# Varying an antibody Fv against a RelE/ParE family toxin

The target is a type II toxin-antitoxin system RelE/ParE family toxin from Sphingomonadales.

Target sequence: MASVIWRQEALDELDAIIVYIKGFDPSAAVKTGGRLIALGQSLVDFPRRGRPMGDGLRELTSVPPYIIRYHVVDEAVHILSVRHGARLLD

Starting Fv, with heavy (HC) and light (LC) chains each numbered sequentially: VH: QVQLVQSGAEVKKPGASVKVSCKASGYTFTSYYINWMRQAPGQGLEWMGWINPERGRTKYADKFQGRVTFTLDTSISTAYMELSRLRSDDTAVYYCARGNHSINNALDYWGQGTLVTVSS VL: DVVMTQSPLSLPVTLGQPASISCRSSQSLKLPLLEGELHWYLQKPGQSPQLLIYKVSNRFSGVPDRFSGSGSGTDFTLKISRVEAEDVGVYYCMQRLYRPLTFGQGTKLEIK

Computed backbone of the complex, before any changes:
Amino acid sequence: MASVIWRQEALDELDAIIVYIKGFDPSAAVKTGGRLIALGQSLVDFPRRGRPMGDGLRELTSVPPYIIRYHVVDEAVHILSVRHGARLLD
Amino acid sequence: QVQLVQSGAEVKKPGASVKVSCKASGYTFTSYYINWMRQAPGQGLEWMGWINPERGRTKYADKFQGRVTFTLDTSISTAYMELSRLRSDDTAVYYCARGNHSINNALDYWGQGTLVTVSS
Amino acid sequence: DVVMTQSPLSLPVTLGQPASISCRSSQSLKLPLLEGELHWYLQKPGQSPQLLIYKVSNRFSGVPDRFSGSGSGTDFTLKISRVEAEDVGVYYCMQRLYRPLTFGQGTKLEIK
């Protein structure tokens, strides 16, 4: 069973996404935020389920348009970013 | 082992800028975020933002957006904080600290602090 | 911004006696499946802050077992089972879940 670690940047990006959606539709913000959190936390049981991206990176894409990027180090999942698919800027 | 060493105290006039350095040692500099905080005399701690040394991405607290800039020199494992258009209420001790993602982004090691005094 | 409110602000304690510090957040630090981004720091006189407790209840490396943390949601507590002279200083709670990162106003612990 893997631990799931949300890095500082990923937490900040998640908050920004929720705040952005809330400005249009507060109930959609809650729903999308919850789905993104649940998606990232699902890696506790299946840490390598995401699509490989090279250099140890993987991504989860099942809450469009958002993409979660992560890597697995020493049985820990590190969630590195949560971004809109059209704006994947490192 | 892990050590963050900051530049020395500074005295500045209102309207000037200050640049504080934070040299890291004892760990892989690019693997951990550097956070910046300040503490006015007799006051509590205030977070200013973070920088990711791997790619140079930054996040600034809204209060400081537009006045603060974080930069890096990875060749010497050093982070910098520059605060511009200084005011007397910017007088504070400025700290850098390492954010450790493996312990829930806690600030596990701190620099010794840099006193910046803004007076006419 | 999430406001972190500590109580008491001043805590005189007899050496060897227990101490308890409360930290309350203006917004729950409990999200579904993502919680516990609450940390405690000690700033000894003339020193920079040092990490004591991370994620509510986990002692950082080298922190004596007389320190413990507990709580969830909006209410968190740091306890010292038997206060020693080296425990003097200002204690801060800090939340890392919401932007911006915010600290409590501090609790000054001193030996009476």

Every structure here is computed, and every binding outcome is a prediction from a modelled interface rather than a measurement.

## Round 1: LC Arg99Ser

Imagine changing the starting design only by LC Arg99Ser. How would its affinity compare? It is predicted to be higher, and this variant becomes the template, the design that further mutations build on.

In CDR-L3, the arginine rests against target Asp12 and Asp15 and forms a salt bridge with Asp15. Serine instead hydrogen bonds to Asp15 through its backbone, and LC Arg96 loses its salt bridge to target Asp12. A gain despite these lost charge pairs suggests that a long side chain fits poorly here.

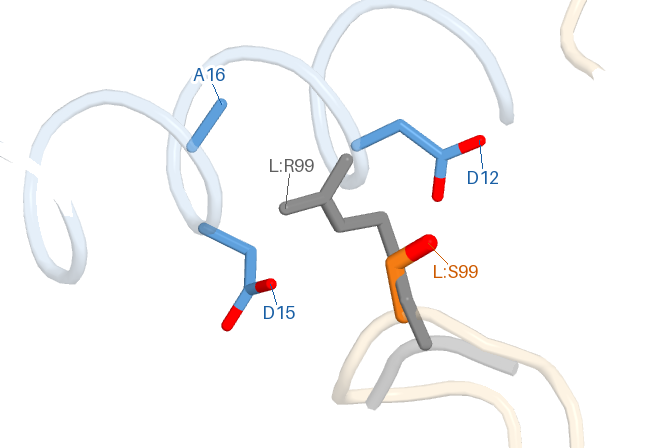
LC Arg99Ser beside target Asp12 and Asp15, with the old side chain gray, the new one orange and target residues blue. Throughout, dashed lines are the polar contacts of just the one model drawn; the text counts only contacts that most of the models share.

## Round 2: LC Leu33Trp

Is binding preserved, improved or reduced after LC Leu33Trp? Predicted binding is reduced, so the template keeps leucine.

This CDR-L1 leucine lies against Ala38 and Gln41 on a target helix. Tryptophan keeps those contacts and also reaches target Ile37. The contacts alone don't explain the loss, though the rigid ring may be awkward to accommodate.

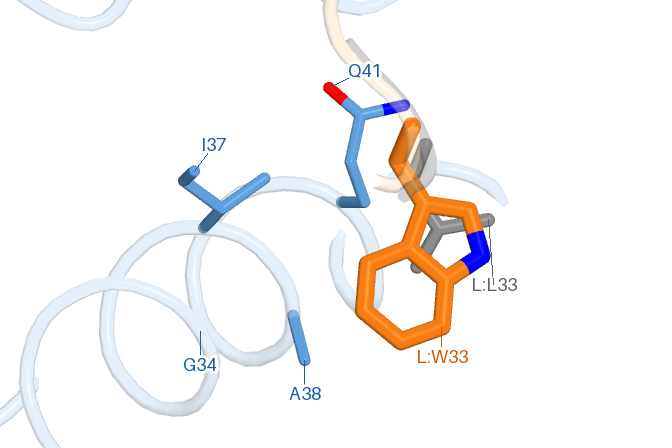
LC Leu33Trp with target Ile37, Ala38 and Gln41.

## Round 3: HC Arg57Ser

Is the HC Arg57Ser variant a poorer binder than the template? No, it is predicted to be about equivalent, and the template is unchanged.

The CDR-H2 arginine forms salt bridges with target Glu9 and Glu13, but also sits near the positive charge of target Arg83. Serine simply hydrogen bonds to Glu9. Lost attraction and relieved repulsion may roughly cancel.

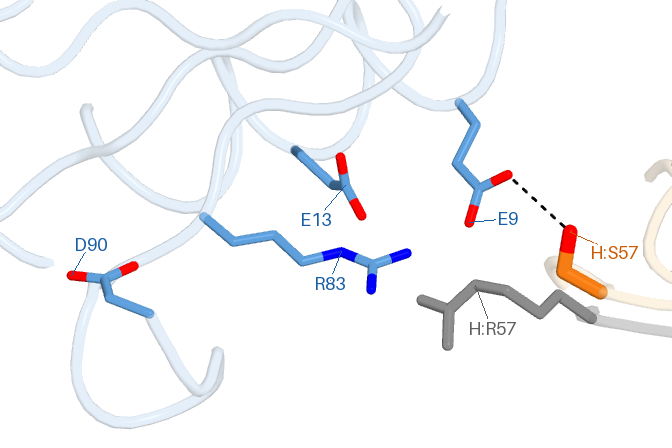
HC Arg57Ser with target Glu9, Glu13 and Arg83.

## Round 4: HC Tyr33Ser

Suppose the only change is HC Tyr33Ser. What happens to affinity? Predicted affinity falls, and tyrosine stays.

In CDR-H1, the tyrosine packs against target Gln8 and Glu9 and hydrogen bonds to Glu9. Serine offers a hydrogen bond to Gln8 without that packing, and LC Leu33 also loses touch with target Gln41. A hydroxyl alone seems a poor substitute for the ring's broad surface.

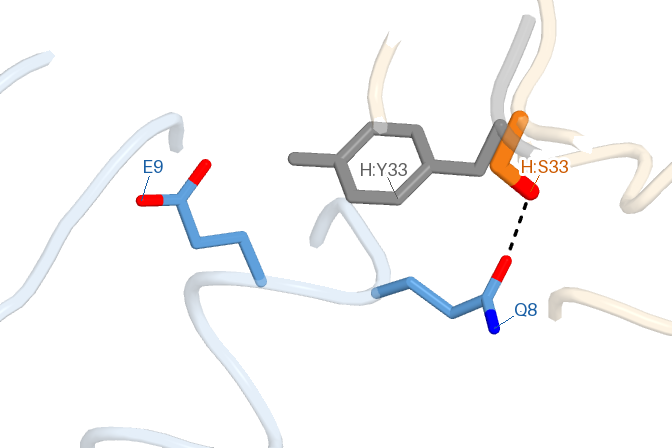
HC Tyr33Ser with target Gln8 and Glu9.

## Round 5: HC Tyr33Arg

Does HC Tyr33Arg preserve, improve or reduce binding? It sharply reduces predicted binding and is set aside.

Arginine might look like a partner for target Glu9, which the tyrosine contacts along with Gln8. However, the variant has no reliably modelled position on the target, so its contacts can't explain the drop. Together with the serine result, this suggests that the aromatic ring matters.

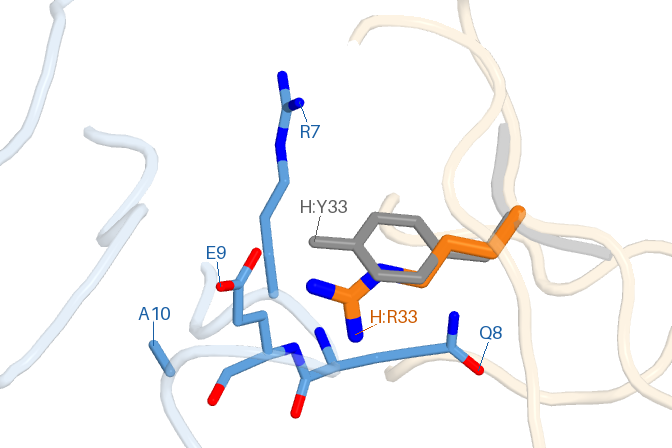
HC Tyr33Arg, laid onto the template's pose, near target Gln8 and Glu9.

## Round 6: HC Trp50Pro

Does HC Trp50Pro make a poorer binder? Yes, a far poorer one by prediction, so tryptophan remains.

This CDR-H2 tryptophan lies against target Glu9 and Asp12 and hydrogen bonds to Asp12. The proline variant cannot be placed with confidence. Proline lacks both the large ring and its hydrogen bond donor, and it may also distort the binder's backbone.

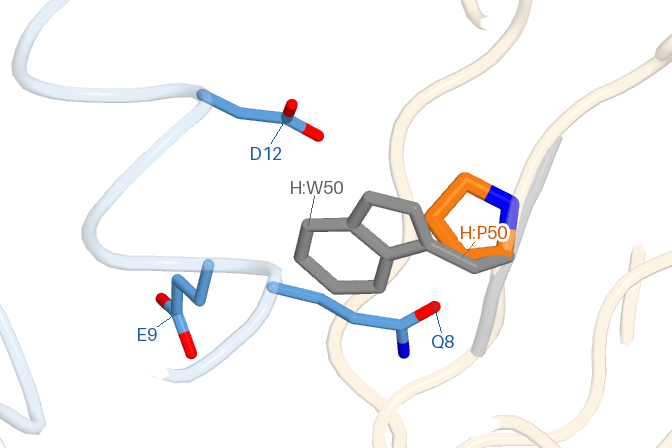
HC Trp50Pro, overlaid on the template's pose, with target Gln8, Glu9 and Asp12.

## Round 7: LC Glu37Tyr

Picture the template with just LC Glu37Tyr. How would affinity compare? It is computed to be higher, and the mutation joins the template.

The CDR-L1 glutamate makes no consistent contact with the target, whereas tyrosine settles against target Leu11. An aromatic ring can cover a nonpolar side chain without burying a charge, which probably accounts for the gain.

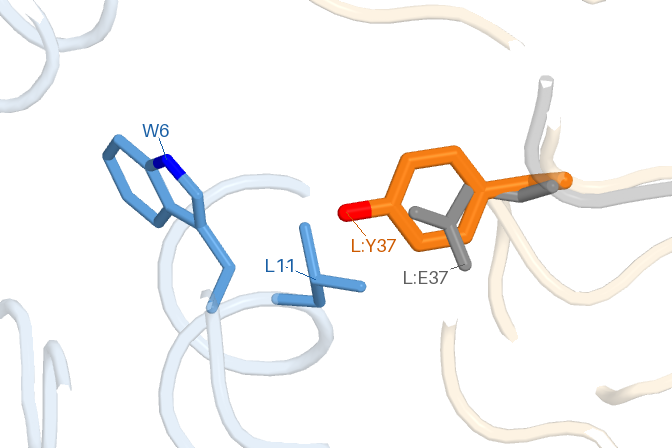
LC Glu37Tyr with target Trp6 and Leu11.

## Round 8: LC Ser99Gly

Is binding maintained, strengthened or weakened by LC Ser99Gly? Predicted binding is roughly maintained, and the template keeps serine.

In the current template, the serine only grazes target Asp12 and Asp15. Glycine makes a backbone hydrogen bond to Asp15, while HC Asn105 gains a hydrogen bond to target Gln8. The serine side chain appears to contribute little.

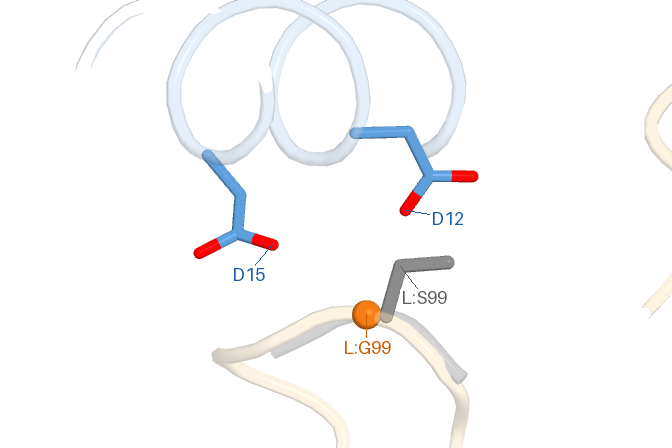
LC Ser99Gly with target Asp12 and Asp15.

## Round 9: LC Leu34Ile

Is the LC Leu34Ile variant a weaker binder than the template? Yes, it is predicted to be weaker and is not kept.

Both side chains pack against target Trp6 and Ile37 from CDR-L1, so the contacts don't explain the difference. Isoleucine branches closer to the backbone, which may make it a less comfortable fit on this hydrophobic patch.

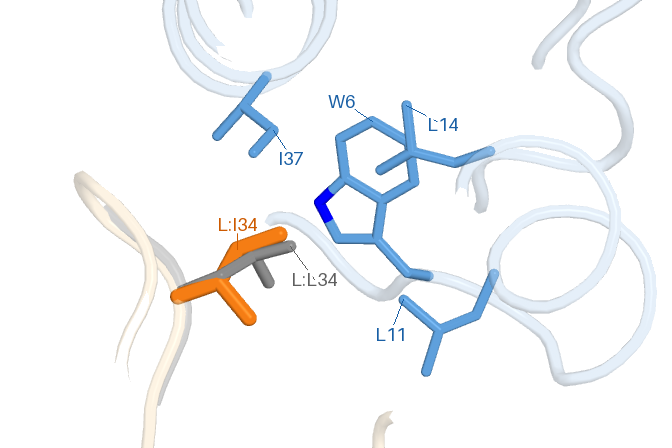
LC Leu34Ile with target Trp6, Leu11, Leu14 and Ile37.

## Round 10: HC Arg57Lys

If a variant differs only by HC Arg57Lys, where does its affinity stand? Modelled affinity is roughly unchanged, and arginine stays.

Lysine reproduces the salt bridges to target Glu9 and Glu13, along with the closeness to target Arg83. Since serine also fared about as well, positive charge here seems to offer little net benefit.

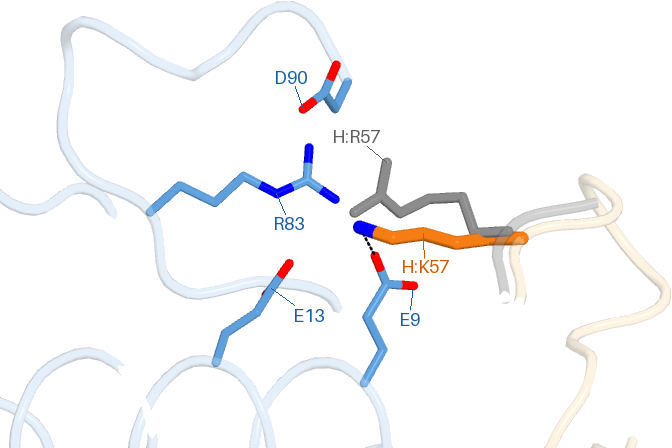
HC Arg57Lys with target Glu9, Glu13 and Arg83.

## Round 11: HC Trp50Thr and LC Leu33Met

Is binding preserved, improved or reduced when HC Trp50Thr comes with LC Leu33Met? Predicted binding is greatly reduced, and neither mutation is kept.

Threonine has no stable target contact, giving up tryptophan's packing on target Gln8 and Glu9 and its hydrogen bond to Asp12. Methionine touches target Ala38 and Gln41 as leucine does. Elsewhere, HC Arg57 loses its salt bridge to target Glu9, and HC Asn105 its hydrogen bond to the backbone of target Trp6. The missing tryptophan is the likelier cause, but neither mutation is tested alone.

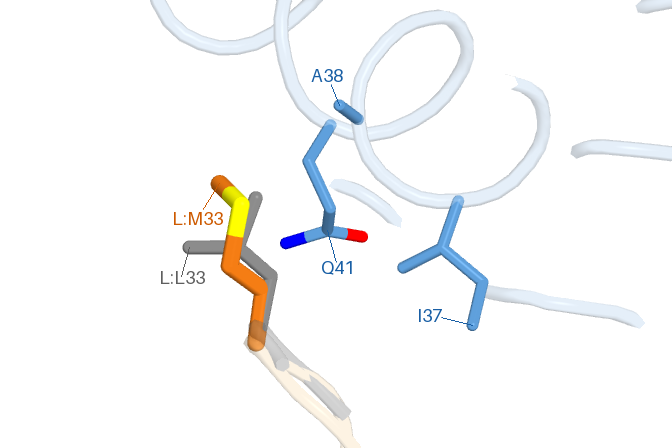
LC Leu33Met with target Ile37, Ala38 and Gln41.

## Round 12: LC Ser99Glu

Does the LC Ser99Glu variant bind more poorly than the template? Yes, it is predicted to bind far more poorly, so serine stays.

Where serine brushes target Asp12 and Asp15, glutamate presses against Asp12 and brings negative charges together. Repulsion probably compounds the cost of a long side chain suggested by round 1.

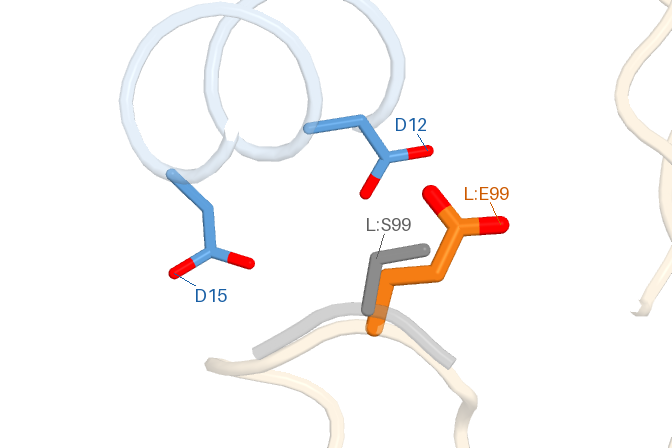
LC Ser99Glu with target Asp12 and Asp15.

## Round 13: HC Trp50Arg and LC Leu34Phe

Imagine combining HC Trp50Arg with LC Leu34Phe. How would affinity compare? It is predicted to be far lower, and the template stands.

The pair replaces the tryptophan that meets target Gln8, Glu9 and Asp12 and the leucine that meets target Trp6 and Ile37. No trustworthy bound arrangement emerges, so the new contacts are unknown, and the loss can't be assigned to either mutation.

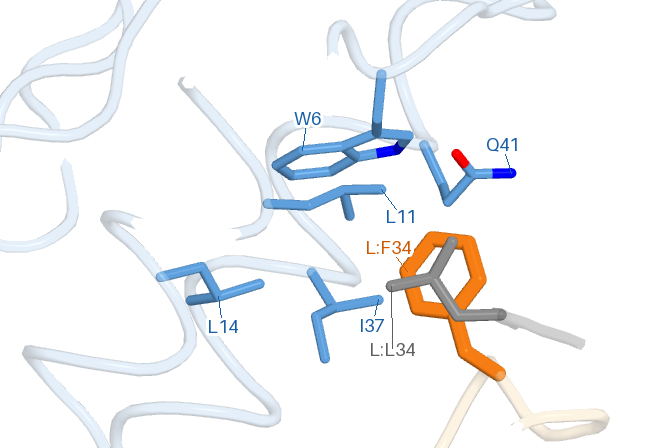
LC Leu34Phe with target Trp6, Leu11, Leu14 and Ile37.

## Round 14: LC Ser99Ala

Does binding hold, rise or fall with LC Ser99Ala? Predicted binding holds about level, and the template retains serine.

Alanine, like serine, makes only glancing contact with target Asp12 and Asp15. With glycine also comparable, small size seems to matter more than the hydroxyl.

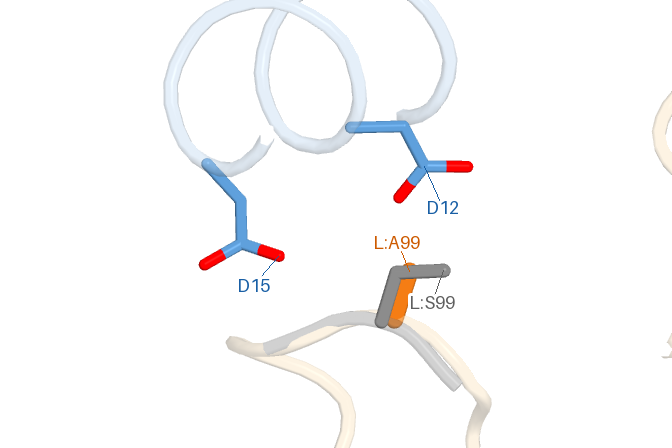
LC Ser99Ala with target Asp12 and Asp15.

## Round 15: HC Ser102Lys and LC Leu101His

Is a variant with HC Ser102Lys and LC Leu101His a poorer binder? No, it is predicted to be a better one, and both mutations enter the template.

In CDR-H3, lysine only skims target Ile5, as serine does. In CDR-L3, histidine hydrogen bonds to target Asp12, where leucine has no lasting target contact. Meanwhile, HC Asn105 loses its hydrogen bond to the backbone of target Trp6, and LC Arg96 stops packing against target Gln8. A polar partner for Asp12 plausibly explains the gain, but the two mutations' effects can't be separated.

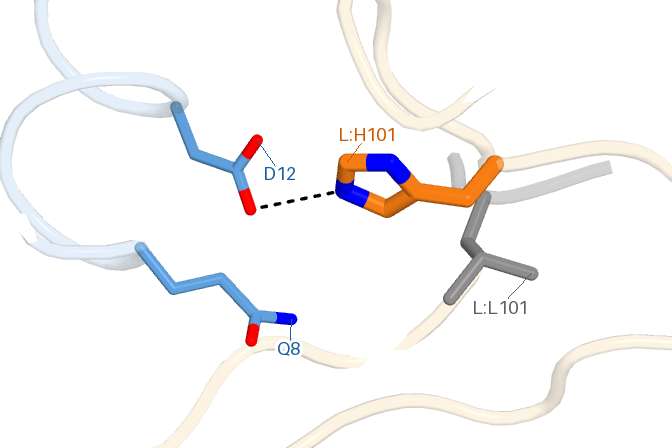
LC Leu101His with target Gln8 and Asp12.

## What this target wants from a binder

The best design carries LC Arg99Ser, LC Glu37Tyr, LC Leu101His and HC Ser102Lys. It is predicted to bind far better than the start, with a confidently modelled interface.

Final sequence: VH: QVQLVQSGAEVKKPGASVKVSCKASGYTFTSYYINWMRQAPGQGLEWMGWINPERGRTKYADKFQGRVTFTLDTSISTAYMELSRLRSDDTAVYYCARGNHKINNALDYWGQGTLVTVSS VL: DVVMTQSPLSLPVTLGQPASISCRSSQSLKLPLLEGYLHWYLQKPGQSPQLLIYKVSNRFSGVPDRFSGSGSGTDFTLKISRVEAEDVGVYYCMQRLYSPHTFGQGTKLEIK

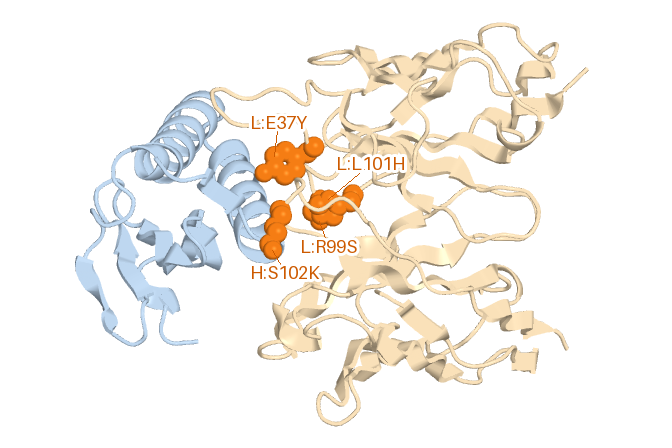
The final complex, with the target pale blue, the binder pale orange and side chains that differ from the start as orange spheres.

Along the target's Gln8, Glu9 and Asp12, the predictions favor aromatic side chains that both pack and hydrogen bond, namely HC Tyr33 and HC Trp50. LC His101 adds a polar partner for Asp12, though it is tested only alongside HC Lys102. On the more hydrophobic surface, they favor LC Tyr37 against target Leu11, LC Leu34 against target Trp6 and Ile37, and LC Leu33 against target Ala38.

LC position 99 does best small and uncharged, while HC position 57 accepts arginine, lysine or serine. The predictions argue against replacing HC Tyr33 or HC Trp50, putting tryptophan at LC position 33 or isoleucine at LC position 34, and placing a long charged side chain, especially an acidic one, at LC position 99.